# Edits to a minibinder against a sulfotransferase domain

The starting design was a 63-residue minibinder that lay edge to edge with a strand of its target, a sulfotransferase domain-containing protein from Gammaproteobacteria incertae sedis. All structures and effects on binding described here came from computational prediction, and none from an experiment.

Target sequence: MKSGTTSLYQYLIQHPQIKRAQRKEVHYFNSGRINAGDTYKLGEKWYRSHFPLRMEMRGKICGEATPMYLLYPHVPARIHQTKPDTKLILLLRNSTERAISHYFHEINRDCEVLPIMEALEAEDSRLEKSLNTNNFQSNEYRCHAYKLRGHYRKQIERYLQFFDREQLLILNSERLFTQPEETLREVYQFLDVDDGYKIPDLKPRNVGTRRTVVNAEVYDYLNRYFAPHNEALFELLGERYDW

Starting design: MKSIKAELEKVEENGLYRIYTFLVTKDDGTEEYFYLFLSRKEREFTEEEVVQIFLELYRKNFL

A model of the two together, with the target as the first chain:
């Protein structure tokens, strides 16, 4: 899921009050696969080992960025159990563009074999068993949720069951790209770090490498599909993205 | 190899992309619209370059 989290993470770790973790994506709360094991069962000590020692953290903060956390319904509860006072940044991408990009990613990984319209129309049927049995580790849920992963209001509401709204900063990924300094100032204020700091490297990551051709029928189908979901999201946010 | 005709009809922008609308006419006369998305961070391409980029991707993905 490419929503700009690599760029945001790279910008944040340039700030003198923000320390980098051992790696950007820890994959703890989503039951990631490290050495064929469930990372969440490795426990909090394993998770904590990815962050700097307490002495190194004097006057600073640290975090990780695992975009997959937003997908899984059980992750907010796990985060809350581990650090209930944490701050969460949610970087949201245009839902239609996310779905199209996701499809071509799965084609390139040989996880998807259907033409795009057939894959989109088959999604509900493909996911039915996983959703009915709460099996969010299935290949179907992981690989073929092109439309479901764009239901952002539902995903945010899961977090709001555990966290106060003030603990969430919800960002438009397109704005990070077009107005990076302004977006970063909001993030710095949210993280309670020096919001006047100007980072030396604002070069975006993953720019200019992906070009997409798609049927207008598919694009219009997804726009129509996401329209009520996006409107529901904008009502929750109290602002509108140009999606 | 199938024969197609691609005509650029419209150029738009959003926050991330220049969006090029192409009308594709196939050898049986059927017509279908396609969108080409190019990042606004890329250089501006000439119309001829945009058409070539479109045809390369169209051939890869739809032929």
């Amino acid at each position: 899921m490419k929503s700009g989290t690599t760029s945001l993470y790279q910008y944040l770790i340039q700030h003198p009050q923000i320390k980098r973790a051992q790696r950007k994506e820890v994959h703890y709360f989503n039951s990631g696969r490290i050495n064929a094991g469930d990372t969440y069962k490795l426990g909090e000590k394993w998770y904590r080992s990815h962050f700097p020692l307490r002495m190194e953290m004097r006057g600073k903060i640290c975090g990780e960025a695992t975009p997959m956390y937003l997908l899984y319904p059980h992750v907010p509860a796990r985060i809350h159990q581990t650090k209930p006072d944490t701050k969460l940044i949610l970087l949201l991408r245009n839902s239609t563009e996310r779905a199209i990009s996701h499809y071509f990613h799965e084609i390139n990984r040989d996880c998807e074999v259907l033409p795009i319209m057939e894959a989109l129309e088959a999604e509900d049927s493909r996911l039915e068993k996983s959703l009915n049995t709460n099996n969010f580790q299935s290949n179907e849920y992981r690989c073929h949720a092109y439309k479901l992963r764009g239901h952002y209001r539902k995903q945010i509401e899961r977090y709001l069951q555990f966290f106060d709204r003030e603990q969430l900063l919800i960002l438009n990924s397109e704005r990070l790209f077009t107005q990076p300094e302004e977006t970063l100032r909001e993030v710095y204020q949210f993280l309670d770090v020096d919001d006047g700091y100007k980072i030396p490297d604002l070069k975006p990551r993953n720019v200019g490498t992906r070009r997409t051709v798609v049927n207008a029928e598919v694009y219009d189908y997804l726009n129509r599909y996401f329209a009520p979901h996006n409107e529901a999201l904008f009502e929750l946010l109290g602002e509108r993205y140009d999606w | 190899m199938k024969s197609i005709k691609a005509e650029l009809e419209k150029v738009e922008e959003n926050g991330l992309y220049r969006i090029y609308t192409f009308l594709v006419t196939k050898d049986d006369g059927t017509e279908e619209y396609f969108y080409l998305f190019l990042s606004r961070k890329e250089r501006e391409f000439t119309e001829e370059e945009v058409v070539q980029i479109f045809l390369e991707l169209y051939r890869k993905n739809f032929l």

In the binder's third strand, Tyr33, Tyr35 and Phe37 formed backbone hydrogen bonds with target Ala216, Val214 and Thr212, respectively. Binder Phe34 and Leu36, together with Phe54, Leu57 and Phe62 from the helix, gathered around target Val213. Binder Glu42 formed a salt bridge with target Arg211, while Leu16 and Tyr17 rested against target Glu174 and Glu97. Each new design was made from, and compared with, the best so far, called the reference. All edits were to the binder.

1. The design with p.Phe34Met, p.Phe37Tyr, p.Leu38Met and p.Phe62Trp scored far below the reference. No reliable binding pose emerged. Previously, binder Phe34 and Phe62 had touched target Val213, Phe37 had met target Tyr219, and Leu38 had lain against target Arg211. Larger aromatics may have crowded the interface, but no single edit could be blamed.

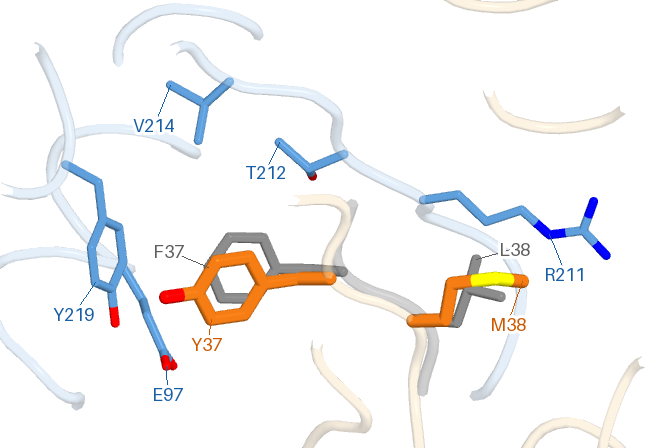
Edits p.Phe37Tyr and p.Leu38Met are overlaid on the earlier pose near target Arg211, Thr212 and Tyr219, with old side chains gray, new ones orange and target residues blue. The close-ups each come from a single predicted structure, whose polar contacts are dashed; the text goes by what most predictions agree on, which may be fewer bonds.

2. Combining p.Leu36Arg, p.Phe37Tyr and p.Phe62Trp also gave a score far below the reference. Again the binder could not be placed with confidence. Arginine put a charge where leucine had covered the nonpolar target Val213, a plausible liability, although the two aromatic edits shared with design 1 were also suspects.

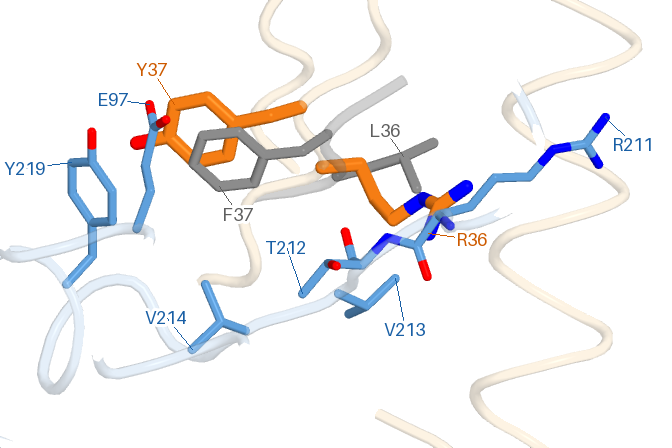
Edits p.Phe37Tyr and p.Leu36Arg are overlaid on the earlier pose beside target Thr212, Val213 and Tyr219.

3. With p.Asn14Ala, p.Gly15Tyr and p.Leu38Met, the design scored below the reference. Binder position 14 had no steady partner either way, and Met38 kept leucine's contact with target Arg211. Tyr15 reached target Glu174 and Thr178, where glycine had only grazed Thr178. That added contact did not explain the decline; perhaps the loop needed glycine's conformational freedom.

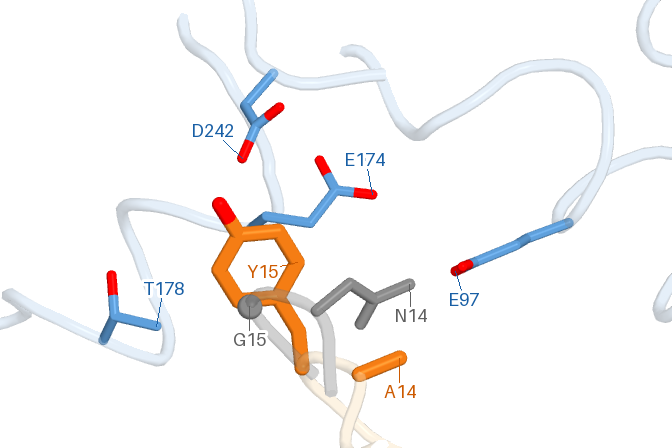
Edits p.Gly15Tyr and p.Asn14Ala are shown with target Glu97, Glu174, Thr178 and Asp242.

4. A design carrying p.Phe37Leu, p.Glu42Ser and p.Phe54Met scored about level with the reference and was not kept. Binder Leu37 preserved the backbone bond to target Thr212 and the packing against Tyr219, while Met54 still met target Val213. Ser42 gave up the salt bridge to target Arg211, but hydrogen bonds appeared from binder Gly15 and Tyr35 to target Asp242 and Asp220. Either the bridge mattered little or these gains offset its loss.

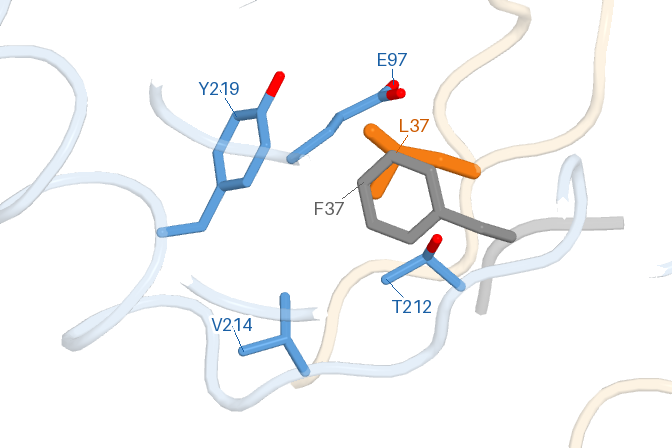
Edit p.Phe37Leu is shown beside target Thr212, Val214 and Tyr219.

5. The single edit p.Leu16Ile scored above the reference and was carried forward. Leucine in this binder loop had touched target Glu174; isoleucine did so too and also reached target Phe177. Branching closer to the backbone probably presented its nonpolar surface better to the aromatic ring.

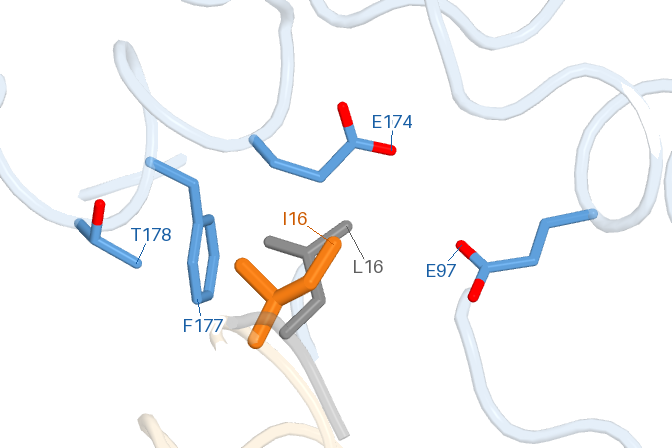
Edit p.Leu16Ile is shown near target Glu174 and Phe177.

6. Next, p.Ile16His alone scored below the new reference. Histidine stayed against target Glu174 and formed a hydrogen bond with target Arg210, but left Phe177. Binder Glu32 also lost its hydrogen bond to target Asn215. In this setting, the new polar contact apparently did not repay the lost packing.

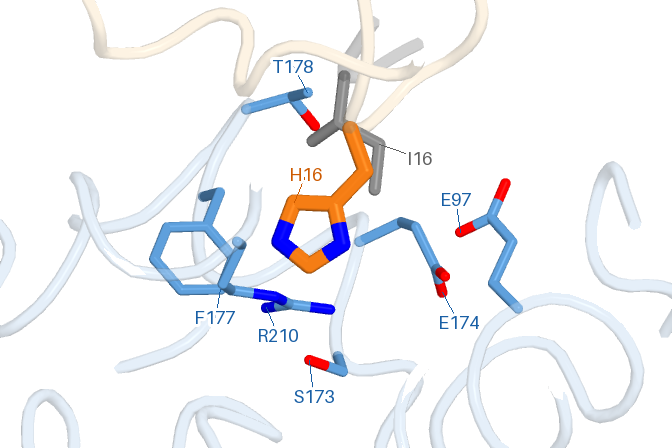
Edit p.Ile16His is shown with target Glu174, Phe177 and Arg210.

7. Together, p.Tyr33Lys, p.Tyr35Val, p.Ser39Pro and p.Arg40Lys scored above the reference, and all were retained. Binder Lys33 and Val35 kept the backbone bonds to target Ala216 and Val214, and valine, which favors strands, still packed against Ala216 and Tyr219. Ser39 had scarcely reached the target, whereas Pro39 lay against its Thr209, Arg210 and Arg211. Position 40 remained without a steady partner, and binder Phe37 gained packing with target Ile100 and Thr212. Proline's wider contact was a plausible contributor, but its effect was not isolated.

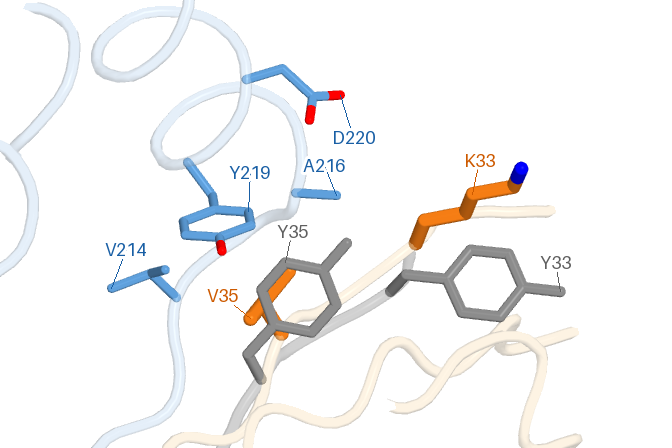
Edits p.Tyr35Val and p.Tyr33Lys are shown along target Val214, Ala216 and Tyr219.

8. The set p.Glu13Asn, p.Glu32Trp, p.Val35Ala and p.Glu42Tyr scored far below the reference. Binder positions 13 and 32 remained peripheral. Ala35 kept its backbone bond but no longer reached target Ala216, and Tyr42 traded the salt bridge with target Arg211 for a hydrogen bond to the Thr209 backbone. Binder Asn14 and Tyr17 also lost hydrogen bonds to target Glu97 and Arg93. Thinner packing at the paired strands may have contributed.

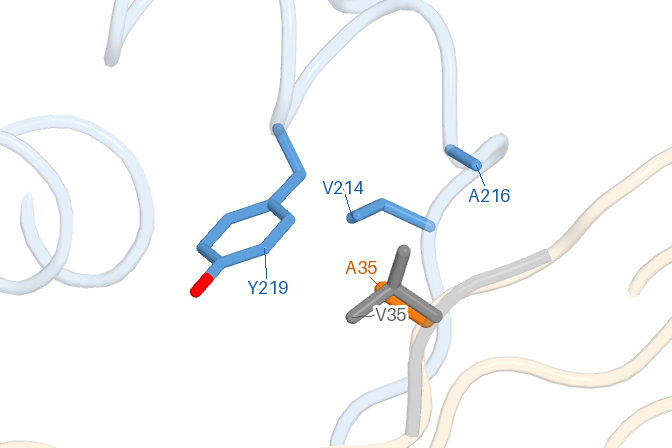
Edit p.Val35Ala is shown beside target Val214, Ala216 and Tyr219.

9. Introducing p.Phe37Trp, p.Ile53Lys, p.Phe54Glu and p.Leu57Val left the design far below the reference in score. It had no dependable pose. Binder Phe37 had fitted against target Ile100, Thr212 and Tyr219, where tryptophan may have been too bulky. In the helix, lysine brought a like charge toward target Arg211, while glutamate and the shorter valine replaced nonpolar cover for target Val213. Any of these could have been responsible.

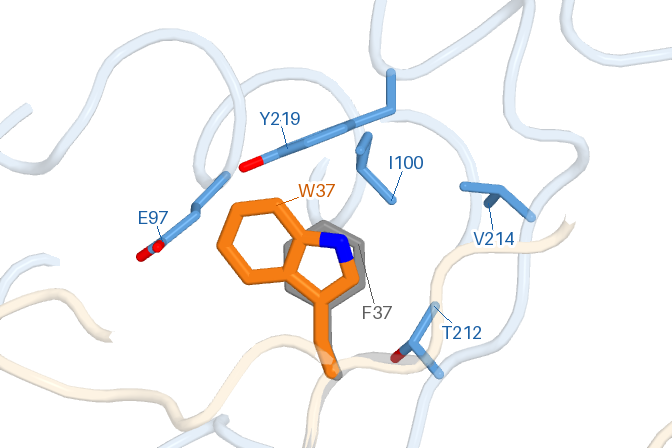
Edit p.Phe37Trp is overlaid on the earlier pose among target Ile100, Thr212 and Tyr219.

10. The edits p.Ile16Val, p.Ile19Thr, p.Phe34Leu and p.Glu42Val jointly scored far below the reference. Binder Val16 kept target Glu174 and Phe177 and gained a backbone hydrogen bond with Glu97, but lost Thr209. Thr19 added a hydrogen bond to target Tyr219, Leu34 held phenylalanine's contacts with target Val213 and Asn215, and Val42 let go of target Arg211. Reduced nonpolar bulk and the missing salt bridge may have outweighed the new bonds.

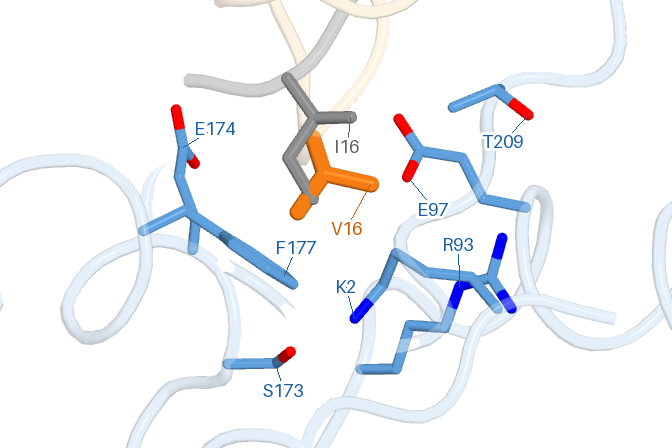
Edit p.Ile16Val is shown with target Glu97, Glu174, Phe177 and Thr209.

11. A design with p.Gly15Asn, p.Tyr17Lys and p.Ile53Asp scored far below the reference. Binder Asn15 touched target Thr178, Lys17 exchanged tyrosine's hydrogen bond with target Arg93 for a salt bridge to Glu97, and Asp53 replaced packing against target Arg211 with another bridge. Meanwhile, binder Pro39 lost its packing against target Arg210 and Arg211. Charged groups are costly to strip of water, which may be why the new ion pairs did not compensate.

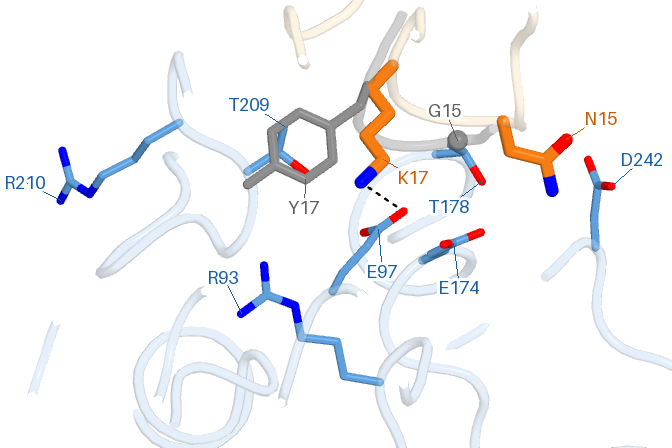
Edits p.Tyr17Lys and p.Gly15Asn are shown near target Arg93, Glu97 and Thr178.

12. When p.Glu13Lys, p.Asn14Lys and p.Ile16His were combined, the design scored above the reference and replaced it. Binder Lys13, like the glutamate before it, only brushed target Asp242, though now with an opposite charge. Lys14 left asparagine's partners, target Glu97 and Glu174, to lie against Trp243 and hydrogen-bond to its backbone. His16 formed hydrogen bonds with target Glu97 and Ser173 while packing against Glu174, Phe177 and Val207. The same histidine edit had lowered the score in design 6, so its value seemed to depend on context. Replacing Asn14 may have freed Glu97, although the edits from design 7 were now present too.

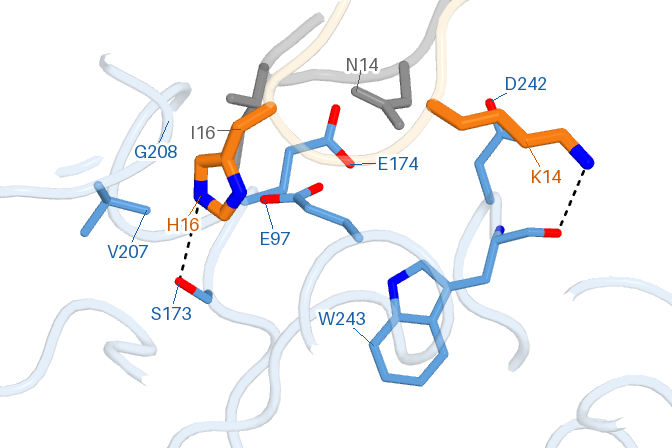
Edits p.Ile16His and p.Asn14Lys are shown with target Glu97, Ser173, Glu174 and Trp243.

13. On its own, p.Glu12Ile scored much the same as the reference and was not adopted. Binder Glu12 had both packed against and hydrogen-bonded to target Tyr219, whereas isoleucine hardly reached it. That contact therefore appeared to add little to predicted binding.

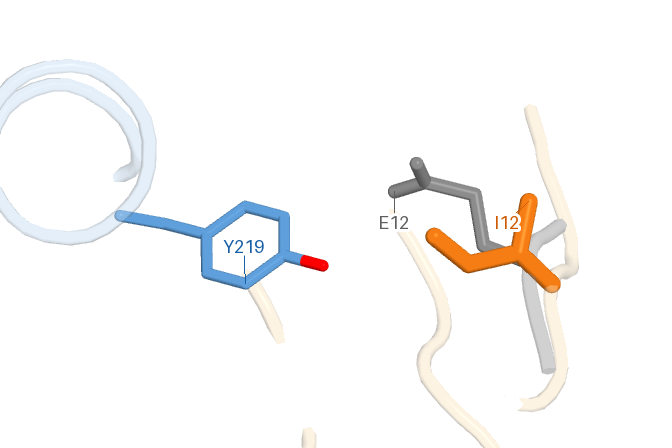
Edit p.Glu12Ile is shown beside target Tyr219.

14. The lone edit p.Tyr17Leu scored below the reference. Leucine kept contact with target Glu97 but lost Gly208, and neighboring binder His16 shifted its hydrogen bonds from target Glu97 to Glu174. Tyrosine thus seemed both to supply contact of its own and to hold the adjacent loop in position.

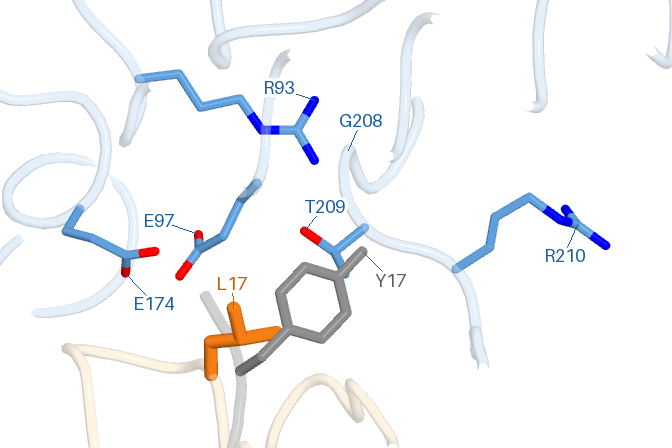
Edit p.Tyr17Leu is shown with target Glu97, Glu174 and Gly208.

15. With p.Ile19Phe, p.Phe37Ile and p.Lys41Arg, the design scored far below the reference. Binder Phe19 still met target Tyr219, but Ile37 lost its packing against Tyr219 and Thr212, keeping Ile100 and the backbone bond. Arg41 lost lysine's contact with target Phe177, and binder Lys14 and His16 lost hydrogen bonds to target Trp243 and Glu97. Since Leu37 had been tolerated in design 4, shape or the accompanying edits probably mattered more than the missing ring.

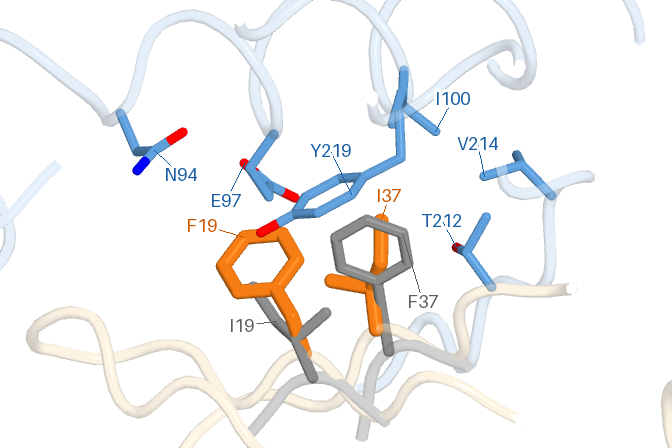
Edits p.Phe37Ile and p.Ile19Phe are shown near target Ile100, Thr212 and Tyr219.

16. The combination p.Lys33Asn, p.Lys40Gln and p.Phe54Ile scored below the reference. Binder Asn33 preserved the backbone bond to target Ala216. Lys40 had by now formed a salt bridge with target Glu174, which glutamine exchanged for contact with Phe177. Ile54 largely withdrew from target Val213, and binder Ile53 lost target Arg211. Looser helix packing and the lost bridge were both plausible causes.

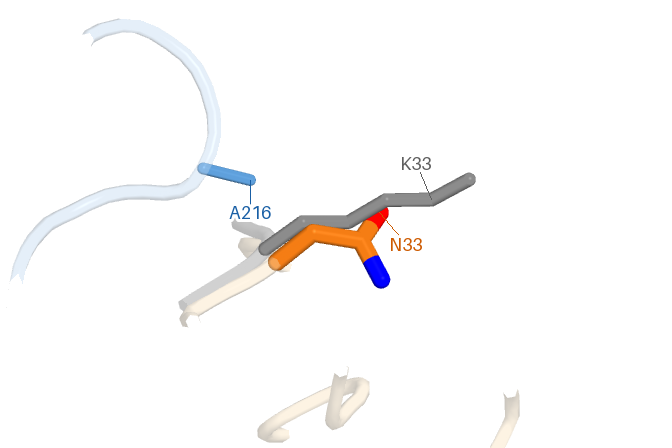
Edit p.Lys33Asn is shown beside target Ala216.

Design 12 was the best overall. It scored far above the start and had a confidently predicted interface, carrying p.Glu13Lys, p.Asn14Lys, p.Leu16His, p.Tyr33Lys, p.Tyr35Val, p.Ser39Pro and p.Arg40Lys.

Final design: MKSIKAELEKVEKKGHYRIYTFLVTKDDGTEEKFVLFLPKKEREFTEEEVVQIFLELYRKNFL

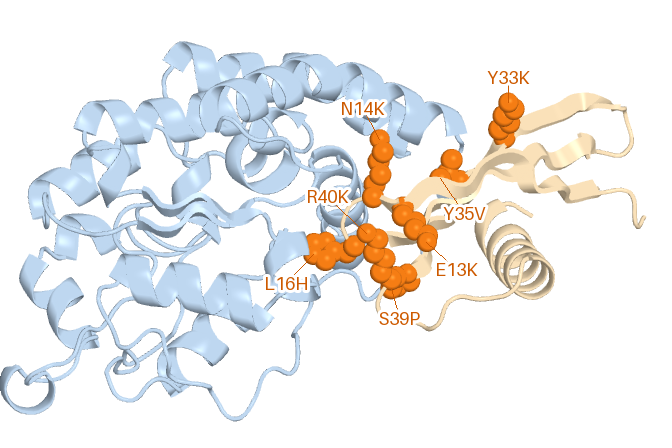
The final complex is shown with the target pale blue, the binder pale orange and side chains that differ from the start as orange spheres.

The predictions favored a binder strand paired through positions 33, 35 and 37 with target Ala216, Val214 and Thr212. Position 33 accepted tyrosine or lysine, while 35 and 37 suited hydrophobic side chains that reached target Tyr219, with valine and phenylalanine in the best design. Nonpolar residues at binder positions 34, 36, 54, 57 and 62 covered target Val213, and Leu38, Pro39 and Ile53 lay against target Arg211.

At the other patch, the predictions favored Tyr17 against target Glu97 and Gly208, and a residue at 16 that reached target Phe177. Isoleucine served there, as did histidine in a design with Lys13 and Lys14, where it also bonded to target Glu97 and Ser173. Binder Lys40 and Glu42 supplied complementary charges for target Glu174 and Arg211.

The clearest edit to avoid was leucine at 17. Designs also fared poorly with tyrosine or tryptophan at 37, charges beside target Val213 or at binder position 53, or replacements for Gly15, although these were only tried alongside other edits. New hydrogen bonds and salt bridges did not improve predicted binding reliably when packing was lost with them.